# A nanobody on the helix and strand of a RelE toxin

An aspartate stands out from a helix of the addiction module toxin RelE, from the Microgenomates group, with serines of the starting nanobody gathered around it. Hydrophobic side chains lie beside it, and basic ones farther along.

Target sequence, possibly a single domain: MFRISISPEAKSQLKSIKKRHQNAIKIVIDDLKENPYLGKPLGRELTGKYSYRVGIYRIIYKINKKDKTVQILTAGHRSSVYN

Starting nanobody: QVQLVESGGGLVQAGGSLRLSCAASGFTFSNRVVAWYRQAPGKEREWVAAISWRSGSTRYADSVKGRFTISRDNAKNTVYLQMNSLKPEDTAVYYCNVLELSPDSDPREYWGQGTQVTVSA

Predicted structure:
């Protein structure tokens, strides 16, 4: 089972999301503990990262297989996380 | 078509237990979050607990941790809320909420009609 590490940037972004959706997003992030490959692998300058879709929100993360850690990098509205 | 049916509410004395059920049908995607909310008279609806249908991961509001347990039965498409050590402040209408998460579209949110839980002193 992988551990979850949430960056300071992602923590701040989660706090700006509607409270009702914050709890759902946290639950879905926990899904990555059992299967970190649920997200879509990204390409180009984002190669090595994954995007997990939570409705209108996206969770951008990378997987540290050596440490068994899923590192959450950004979490926000789909319009803002790919810029 | 999605349908949500809550049951299991009622009147119970403080310290007692109740088990709520939310039977659901008609979902297209397996990636959904099922939650219980509650609303007491004159208060805003508050989140109580949630479970990921895919993985079974759970989270609870601090006010119910250690007393309430959310669980699922995949075969029956039903989510349960086991409520133990009930207090008068747990008195509320309890609502089942589903957030159906598709990969490339806006999420669809569904609510049941609610079930009344009343905890007497």
């Amino acid at each position: 089972m992988f551990r979850i590490s949430i960056s300071p940037e992602a923590k701040s972004q989660l706090k700006s999301i509607k409270k009702r959706h914050q709890n759902a997003i946290k639950i879905v992030i926990d899904d990555l503990k059992e299967n970190p490959y649920l997200g879509k692998p990204l390409g180009r300058e984002l190669t090595g990262k994954y995007s997990y879709r939570v409705g209108i929100y996206r969770i951008i993360y990378k997987i540290n297989k050596k440490d068994k850690t899923v590192q959450i990098l950004t979490a926000g509205h789909r319009s803002s996380v790919y810029n | 078509q999605v349908q949500l049916v809550e049951s299991g509410g009622g009147l119970v004395q403080a310290g007692g237990s109740l088990r709520l059920s939310c039977a659901a049908s008609g979902f297209t995607f397996s990636n959904r979050v099922v939650a219980w909310y509650r609303q007491a008279p004159g208060k805003e609806r508050e989140w109580v607990a949630a479970i990921s249908w895919r993985s079974g991961s759970t989270r609870y509001a601090d006010s119910v941790k250690g007393r309430f347990t959310i669980s699922r039965d995949n075969a029956k498409n039903t989510v349960y809320l086991q409520m133990n050590s009930l207090k008068p402040e747990d008195t509320a209408v309890y609502y089942c909420n589903v957030l159906e998460l598709s990969p490339d579209s806006d999420p669809r949110e569904y609510w049941g009609q609610g079930t009344q839980v009343t905890v007497s002193a």

Every structure here, and every verdict on binding, is computed rather than measured. Residues are numbered sequentially along each chain, without an antibody scheme.

The aspartate is the target's D31. At the start, the binder's CDR2 meets it and the neighboring D30, CDR1 rests on the target's A24 and I27, and CDR3 reaches the target's R20 and R53 to I56. Each step alters the incumbent, the best design so far.

## CDR2 and the helical face

Step 1 makes S52T in CDR2 and L101A in CDR3. The binder's S52 hydrogen-bonds to the target's D31, and L101 rests against the target's V54. Predicted engagement of the target stays about the same, so the incumbent remains. The variant cannot be placed reliably, which leaves open how the branched threonine and shorter alanine are accommodated.

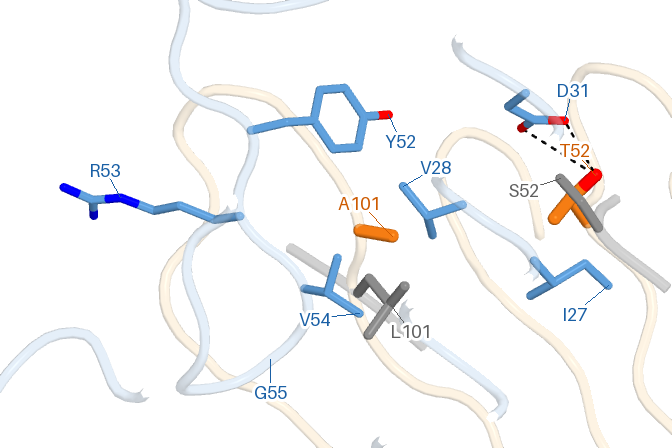
S52T and L101A near the target's D31 and V54, with old side chains gray, new ones orange and target residues blue. In every panel, a dashed line is a polar contact in that particular model; the text goes by what most predictions agree on, which may be fewer bonds.

Step 2 pairs V33L in CDR1 with R54N in CDR2. The binder's V33 lies on the target's A24 and I27, while R54 leans on the target's L38 and hydrogen-bonds to its Y52. The computed outcome is a less stable complex, and both changes are dropped. No dependable pose emerges. Leucine may crowd the helix, or asparagine may lack arginine's reach.

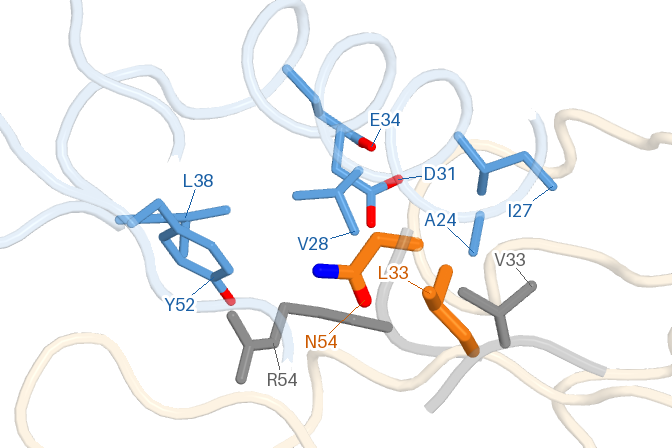
V33L and R54N beside the target's A24, I27, L38 and Y52.

Step 3 makes A50G in CDR2, where the alanine only grazes the target's I27. Computationally, this binder compares favorably with the incumbent and replaces it. Glycine also just brushes I27, so the contacts do not explain the gain.

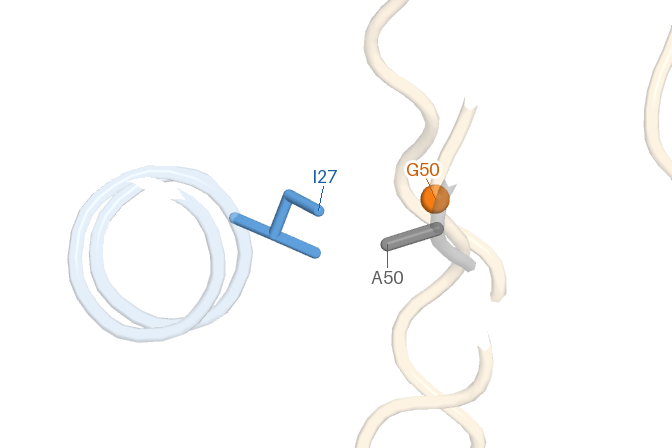
A50G next to the target's I27.

Step 4 makes S52K, replacing a serine that hydrogen-bonds to the target's D31. The binder with S52K is predicted to match the incumbent, which stays. Lysine forms a salt bridge with D31 and lies against the target's V28. The binder's R59 gains a hydrogen bond to the backbone of target K26, while binder S55 stops packing on D31. One polar partner for the aspartate seems to substitute for another.

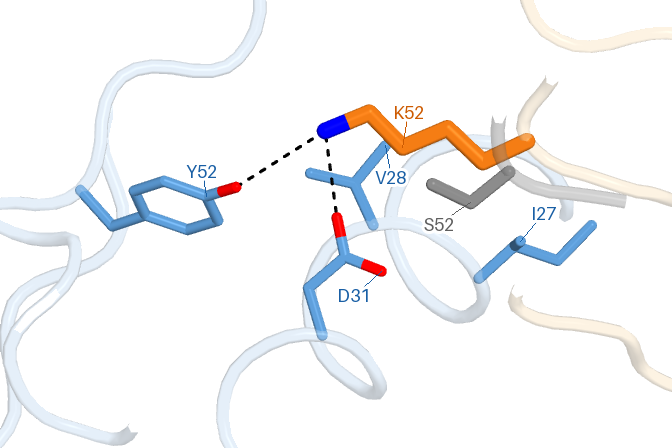
S52K among the target's I27, V28, D31 and Y52.

Step 5 combines R54I with E109Q in CDR3. The binder's R54 hydrogen-bonds to the target's Y52, and E109 lies along the target's R20 in a salt bridge. In the model, the mutant looks like a step backward and is set aside. Isoleucine packs against the target's D31 and L38, but glutamine finds no lasting partner. The binder's L99 also leaves target H21, and P103 loses a backbone hydrogen bond to target R78. New packing apparently fails to repay the lost interactions, though either change could be responsible.

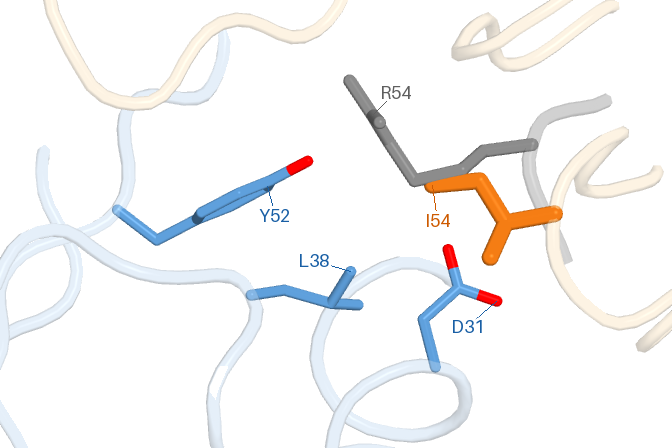
R54I with the target's D31, L38 and Y52.

Step 6 makes I51Y and S52D in CDR2. The binder's I51 hardly reaches the target's I27, and S52 hydrogen-bonds to the target's D31. Versus the incumbent, the pair is expected to bind worse and is not kept. Its placement is uncertain. An aspartate facing D31 would plausibly be repelled, but the bulky tyrosine may contribute too.

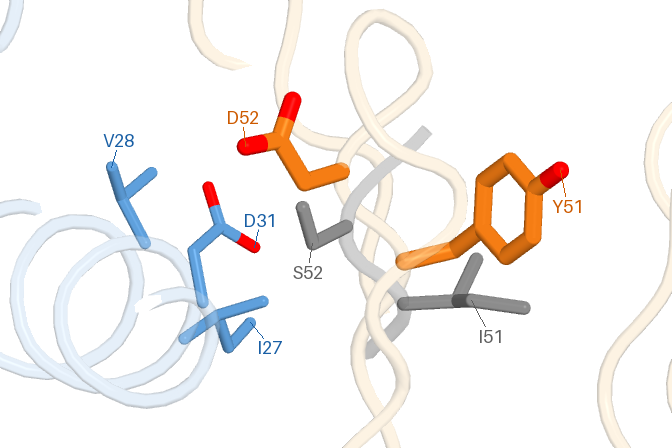
I51Y and S52D near the target's I27, V28 and D31.

## The CDR loops from target R20 to R78

Step 7 makes P103S and D106G in CDR3. The backbone of the binder's P103 hydrogen-bonds to the target's R78, and D106 skims the target's I56. Modelled engagement is essentially unchanged, and the incumbent stands. Serine lightly touches the target's R53, G55 and I56, and glycine still skims I56. In this pose, the loop appears to tolerate losing both side chains.

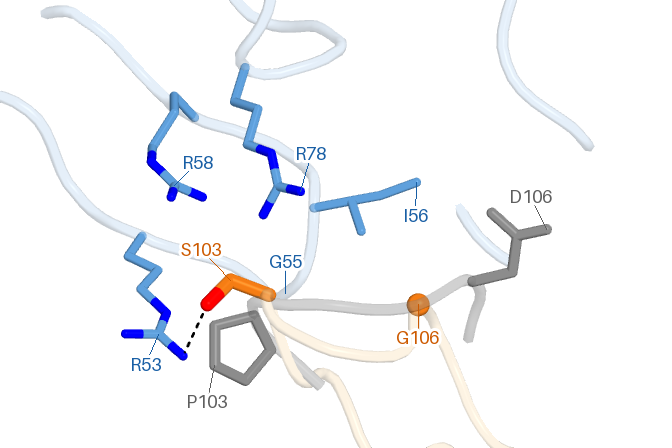
P103S and D106G near the target's R53, G55, I56 and R78.

Step 8 makes R54D and E109L, replacing the binder's hydrogen-bond partner for target Y52 and its salt-bridge partner for target R20. The predicted outcome is a greatly destabilized complex, and the pair is discarded. There is no trustworthy pose to inspect. Leucine cannot pair with R20's charge, and aspartate would bring negative charge toward the target's acidic D31 and E34, so both are suspects.

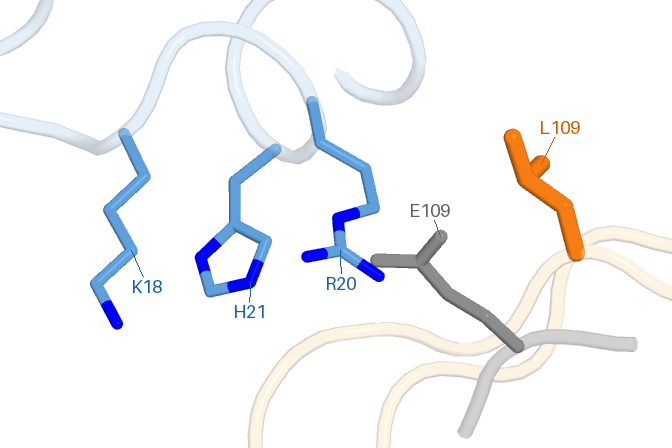
E109L by the target's K18, R20 and H21.

Step 9 makes V33R and P103A. The binder's V33 sits on the target's A24, and the P103 backbone bonds to the target's R78. Computationally, the variant compares very unfavorably with the incumbent and is dropped. It settles into no clear pose. Since position 103 accepts serine in step 7, the likelier cause is a long, charged arginine on a hydrophobic patch, although V33R is not tested alone.

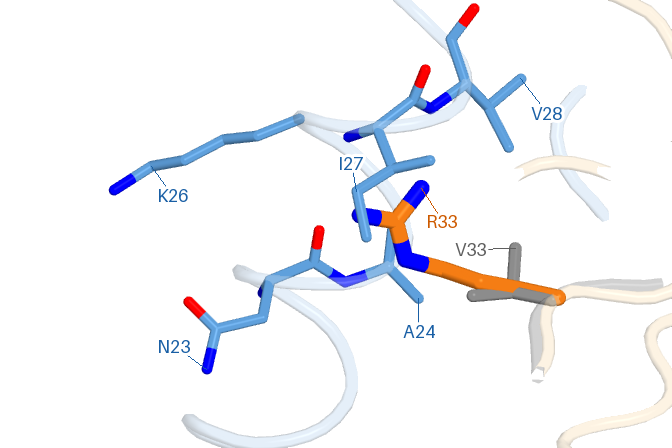
V33R near the target's A24, I27 and V28, with the variant laid onto the earlier design's pose.

Step 10 makes G50V in CDR2 and L99K in CDR3. The binder's G50 brushes the target's I27, and L99 rests on the target's H21. This binder is predicted to match the incumbent, so neither change carries forward. Valine now presses on I27, as do the binder's S52 and S57, and lysine lies against the target's A24. Meanwhile the binder's P107 and E109 lose their packing on target I56 and R20, respectively. Gains on the helix may offset losses along CDR3.

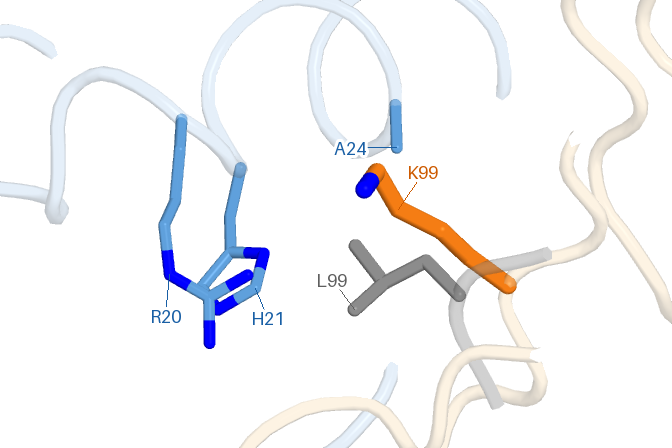
L99K beside the target's R20, H21 and A24.

Step 11 makes S57K in CDR2 and L99S in CDR3. The binder's S57 sits against the target's D30, and L99 against the target's H21. By prediction, the mutant looks like a long step backward, and it is abandoned. No reliable pose is available. Serine may be too short to pack as leucine and lysine do at position 99, or lysine may not fit at 57 despite the nearby acids.

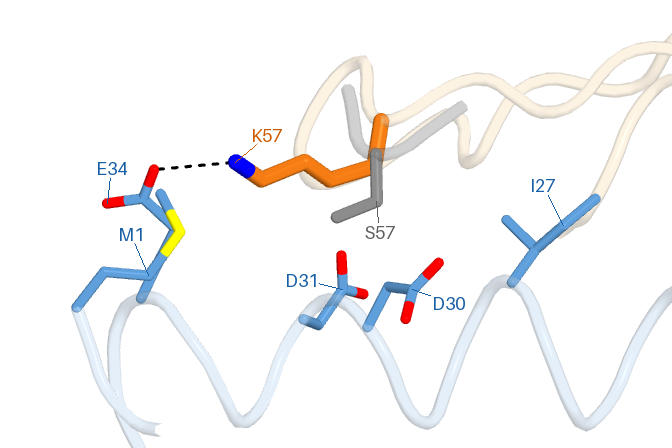
S57K near the target's I27, D30, D31 and E34.

Step 12 makes E109L alone, removing the glutamate that packs and pairs with the target's R20. Versus the incumbent, it is computed to bind worse and is rejected. Leucine holds no steady contact and the pose shifts, costing the binder L99's packing on target H21 and P103's bond to target R78. The salt bridge probably helps hold CDR3 in place. The steeper decline in step 8 suggests that R54D adds its own penalty there.

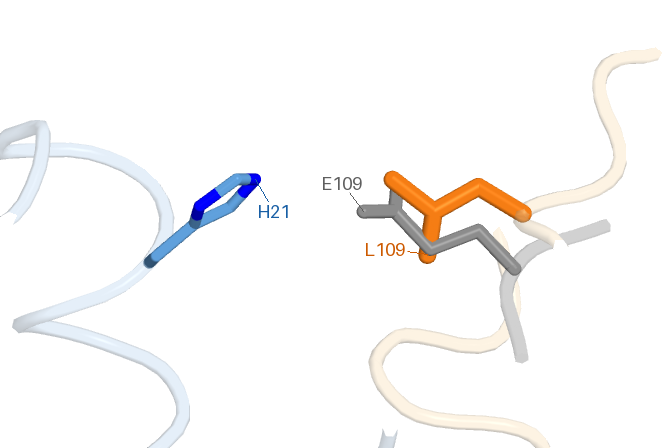
E109L near the target's H21, with the old binder laid onto the new pose.

Step 13 makes V33I and E109D. The binder's V33 lies on the target's A24, and E109 pairs with the target's R20. Predicted engagement holds level, and the incumbent is retained. Isoleucine spreads over the target's A24, I27 and V28, and aspartate keeps both the packing and the salt bridge with R20. The binder's Y37 leaves R20, and S52 loses its bond to target D31. Set beside glutamine and leucine, aspartate suggests that charge matters more than length at 109.

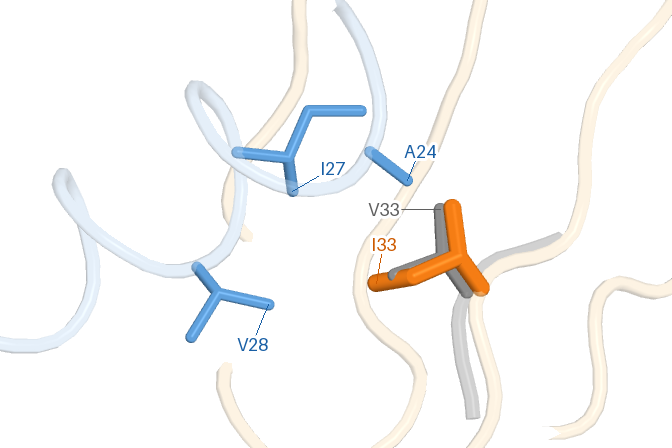
V33I against the target's A24, I27 and V28.

## CDR1, CDR3 and the target's strand

Step 14 makes V34I in CDR1 and S105G in CDR3. The binder's V34 has no persistent target contact, and S105 grazes the target's I56. The computed outcome is a much more stable complex, and this variant becomes the incumbent. Isoleucine makes no steady contact either, but G105 forms a backbone-to-backbone hydrogen bond with I56, and the binder's S102 forms another with target G55. Binder D104 gains a salt bridge with target R58 and a backbone bond to R78, while P103's bond to R78 and Y37's packing on target R20 disappear. Glycine's flexibility may let CDR3 settle against the target's main chain, though V34I could help indirectly.

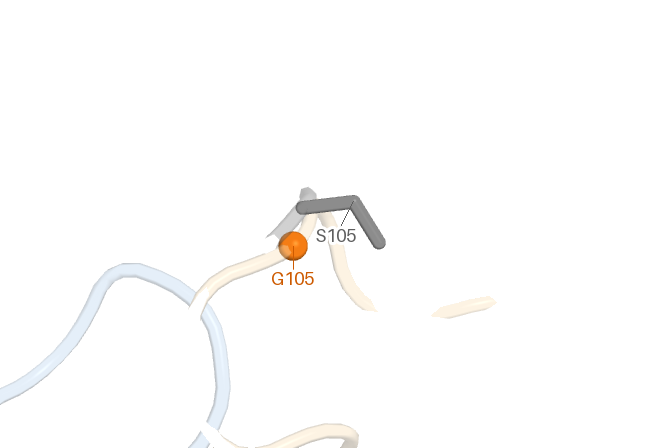
S105G with the old binder laid onto the new pose and no target residue close enough to draw.

Step 15 makes R32Y in CDR1 and L101V in CDR3. The binder's R32 has no steady partner on the target, and L101 rests on the target's V54. Computationally, the variant compares favorably with the incumbent and takes its place. Tyrosine also lacks a steady partner, but the pose shifts and valine nestles against the target's V28 and Y52. The binder's N31 now hydrogen-bonds to target D31, and Y37 packs on target R20 and bonds to its backbone. Lost are the binder's R54 bond to target Y52, S55's packing on D31 and L99's on H21. The shorter valine may allow a better fit between helix and strand, but the credit cannot be divided between the changes.

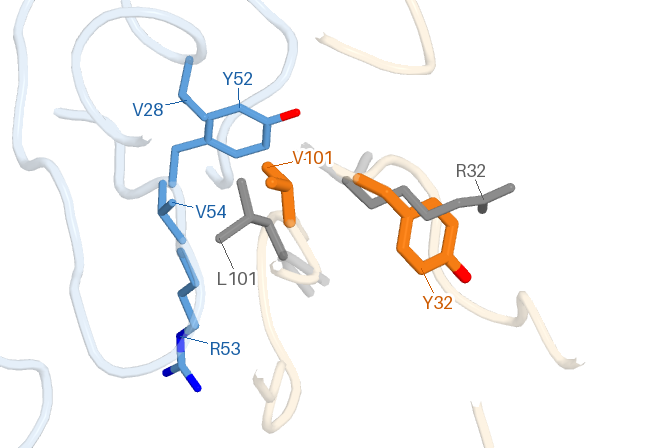
L101V and R32Y with the target's V28, Y52, R53 and V54, the old binder laid onto the new pose.

Step 16 makes S102P in CDR3. In the incumbent, the serine's backbone now hydrogen-bonds to the backbone of the target's R53. The binder with S102P is predicted to fall far short of the incumbent and is dropped. Proline only brushes the target's G55. The binder's V101 and P107 gain packing on target V54 and I56, but N31 and Y37 lose their bonds to target D31 and R20, and L99 leaves V54. Proline has no amide hydrogen and constrains the backbone, so it may distort the loop.

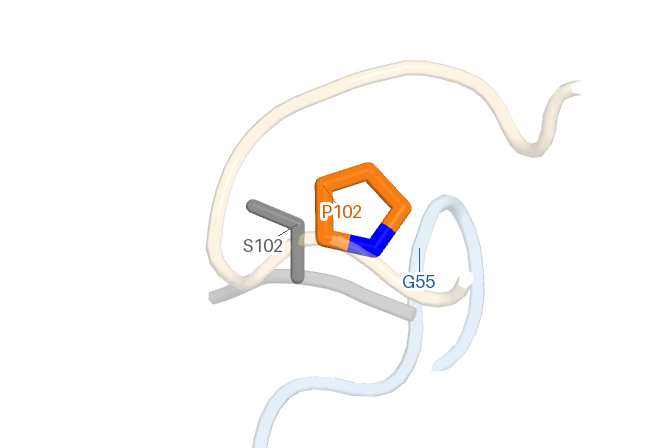
S102P near the target's G55, with the old binder laid onto the new pose.

Step 17 makes S102F and P107T. The binder's S102 pairs with the backbone of target R53, and P107 lies across the target's R53, G55 and R78. In the model, the mutant looks like a major step backward and is not kept. Phenylalanine scarcely touches R53, while threonine packs on G55 and bonds to the backbone of target I56. Binder E109 gains packing on target R20, but the same N31, Y37 and L99 contacts vanish as in step 16. That shared pattern points toward position 102 without clearing P107T.

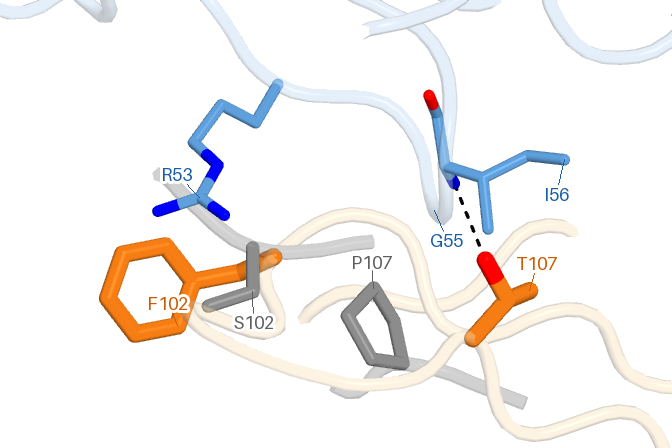
S102F and P107T by the target's R53, G55 and I56, with the old binder laid onto the new pose.

Step 18 makes S102Q, again replacing the serine that pairs with the backbone of target R53. Versus the incumbent, it is expected to bind far worse and is discarded. Glutamine keeps the backbone bond, yet the binder's N31 loses target D31 and P107 loses target R78. That bond alone is therefore not enough. Serine's small size or its hydroxyl may support a loop shape that none of the replacements preserves.

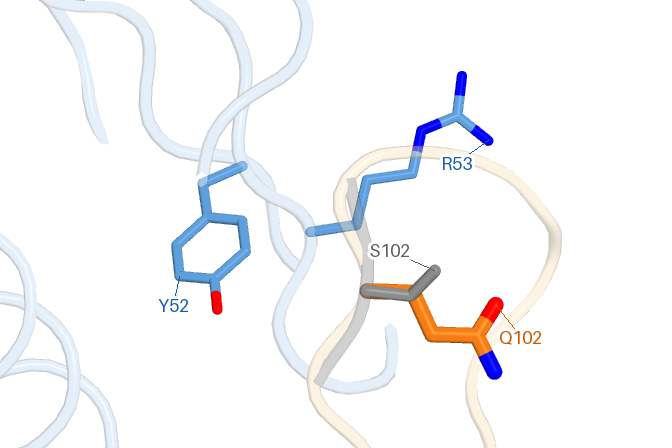
S102Q beside the target's Y52 and R53.

## What this target wants from a binder

The best design overall comes from step 15 and carries R32Y, V34I, A50G, L101V and S105G. It is predicted to bind far better than the start, with a confidently modelled interface.

Final nanobody: QVQLVESGGGLVQAGGSLRLSCAASGFTFSNYVIAWYRQAPGKEREWVAGISWRSGSTRYADSVKGRFTISRDNAKNTVYLQMNSLKPEDTAVYYCNVLEVSPDGDPREYWGQGTQVTVSA

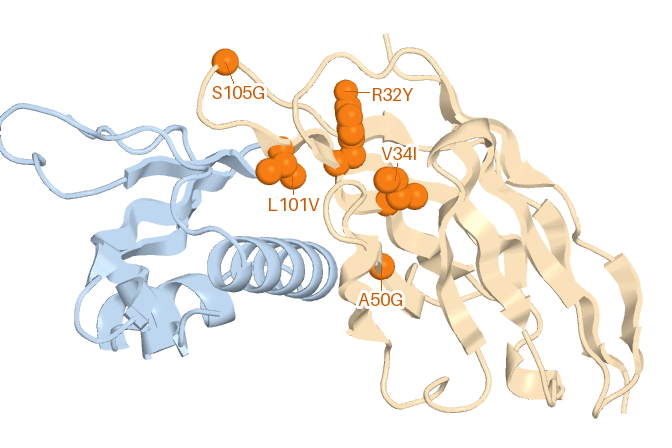
The whole final complex, target pale blue and binder pale orange, with side chains that differ from the start as orange spheres.

On the target's helix, the predictions favor hydrogen-bond donors around D31, supplied by the binder's N31, S52 and S55, and positive partners for D30 and E34, supplied by R59 and R54. The target's A24 and I27 suit a branched hydrophobic residue at binder position 33, either valine or isoleucine. Target R20 favors an acid at 109, with the framework's Y37 and W111 packed against it. Glycine is preferred over alanine at 50, for reasons the contacts leave unclear.

Along the strand and adjoining loops, the predictions favor a CDR3 that pairs with the target's main chain, as binder E100 does with G55 and S102 with R53. The binder's L99 covers target V54, V101 sits against V28 and Y52, P107 lies across R53, G55 and R78, and D106 pairs with R78. Valine at 101 and glycine at 105 belong to this arrangement, although each arrives with a CDR1 change.

The clearest things to avoid in the binder are replacing S102 with proline or a larger side chain and removing the negative charge at 109. On the weaker evidence of paired changes, the predictions also disfavor acids at 52 or 54, arginine at 33, and S57K together with L99S.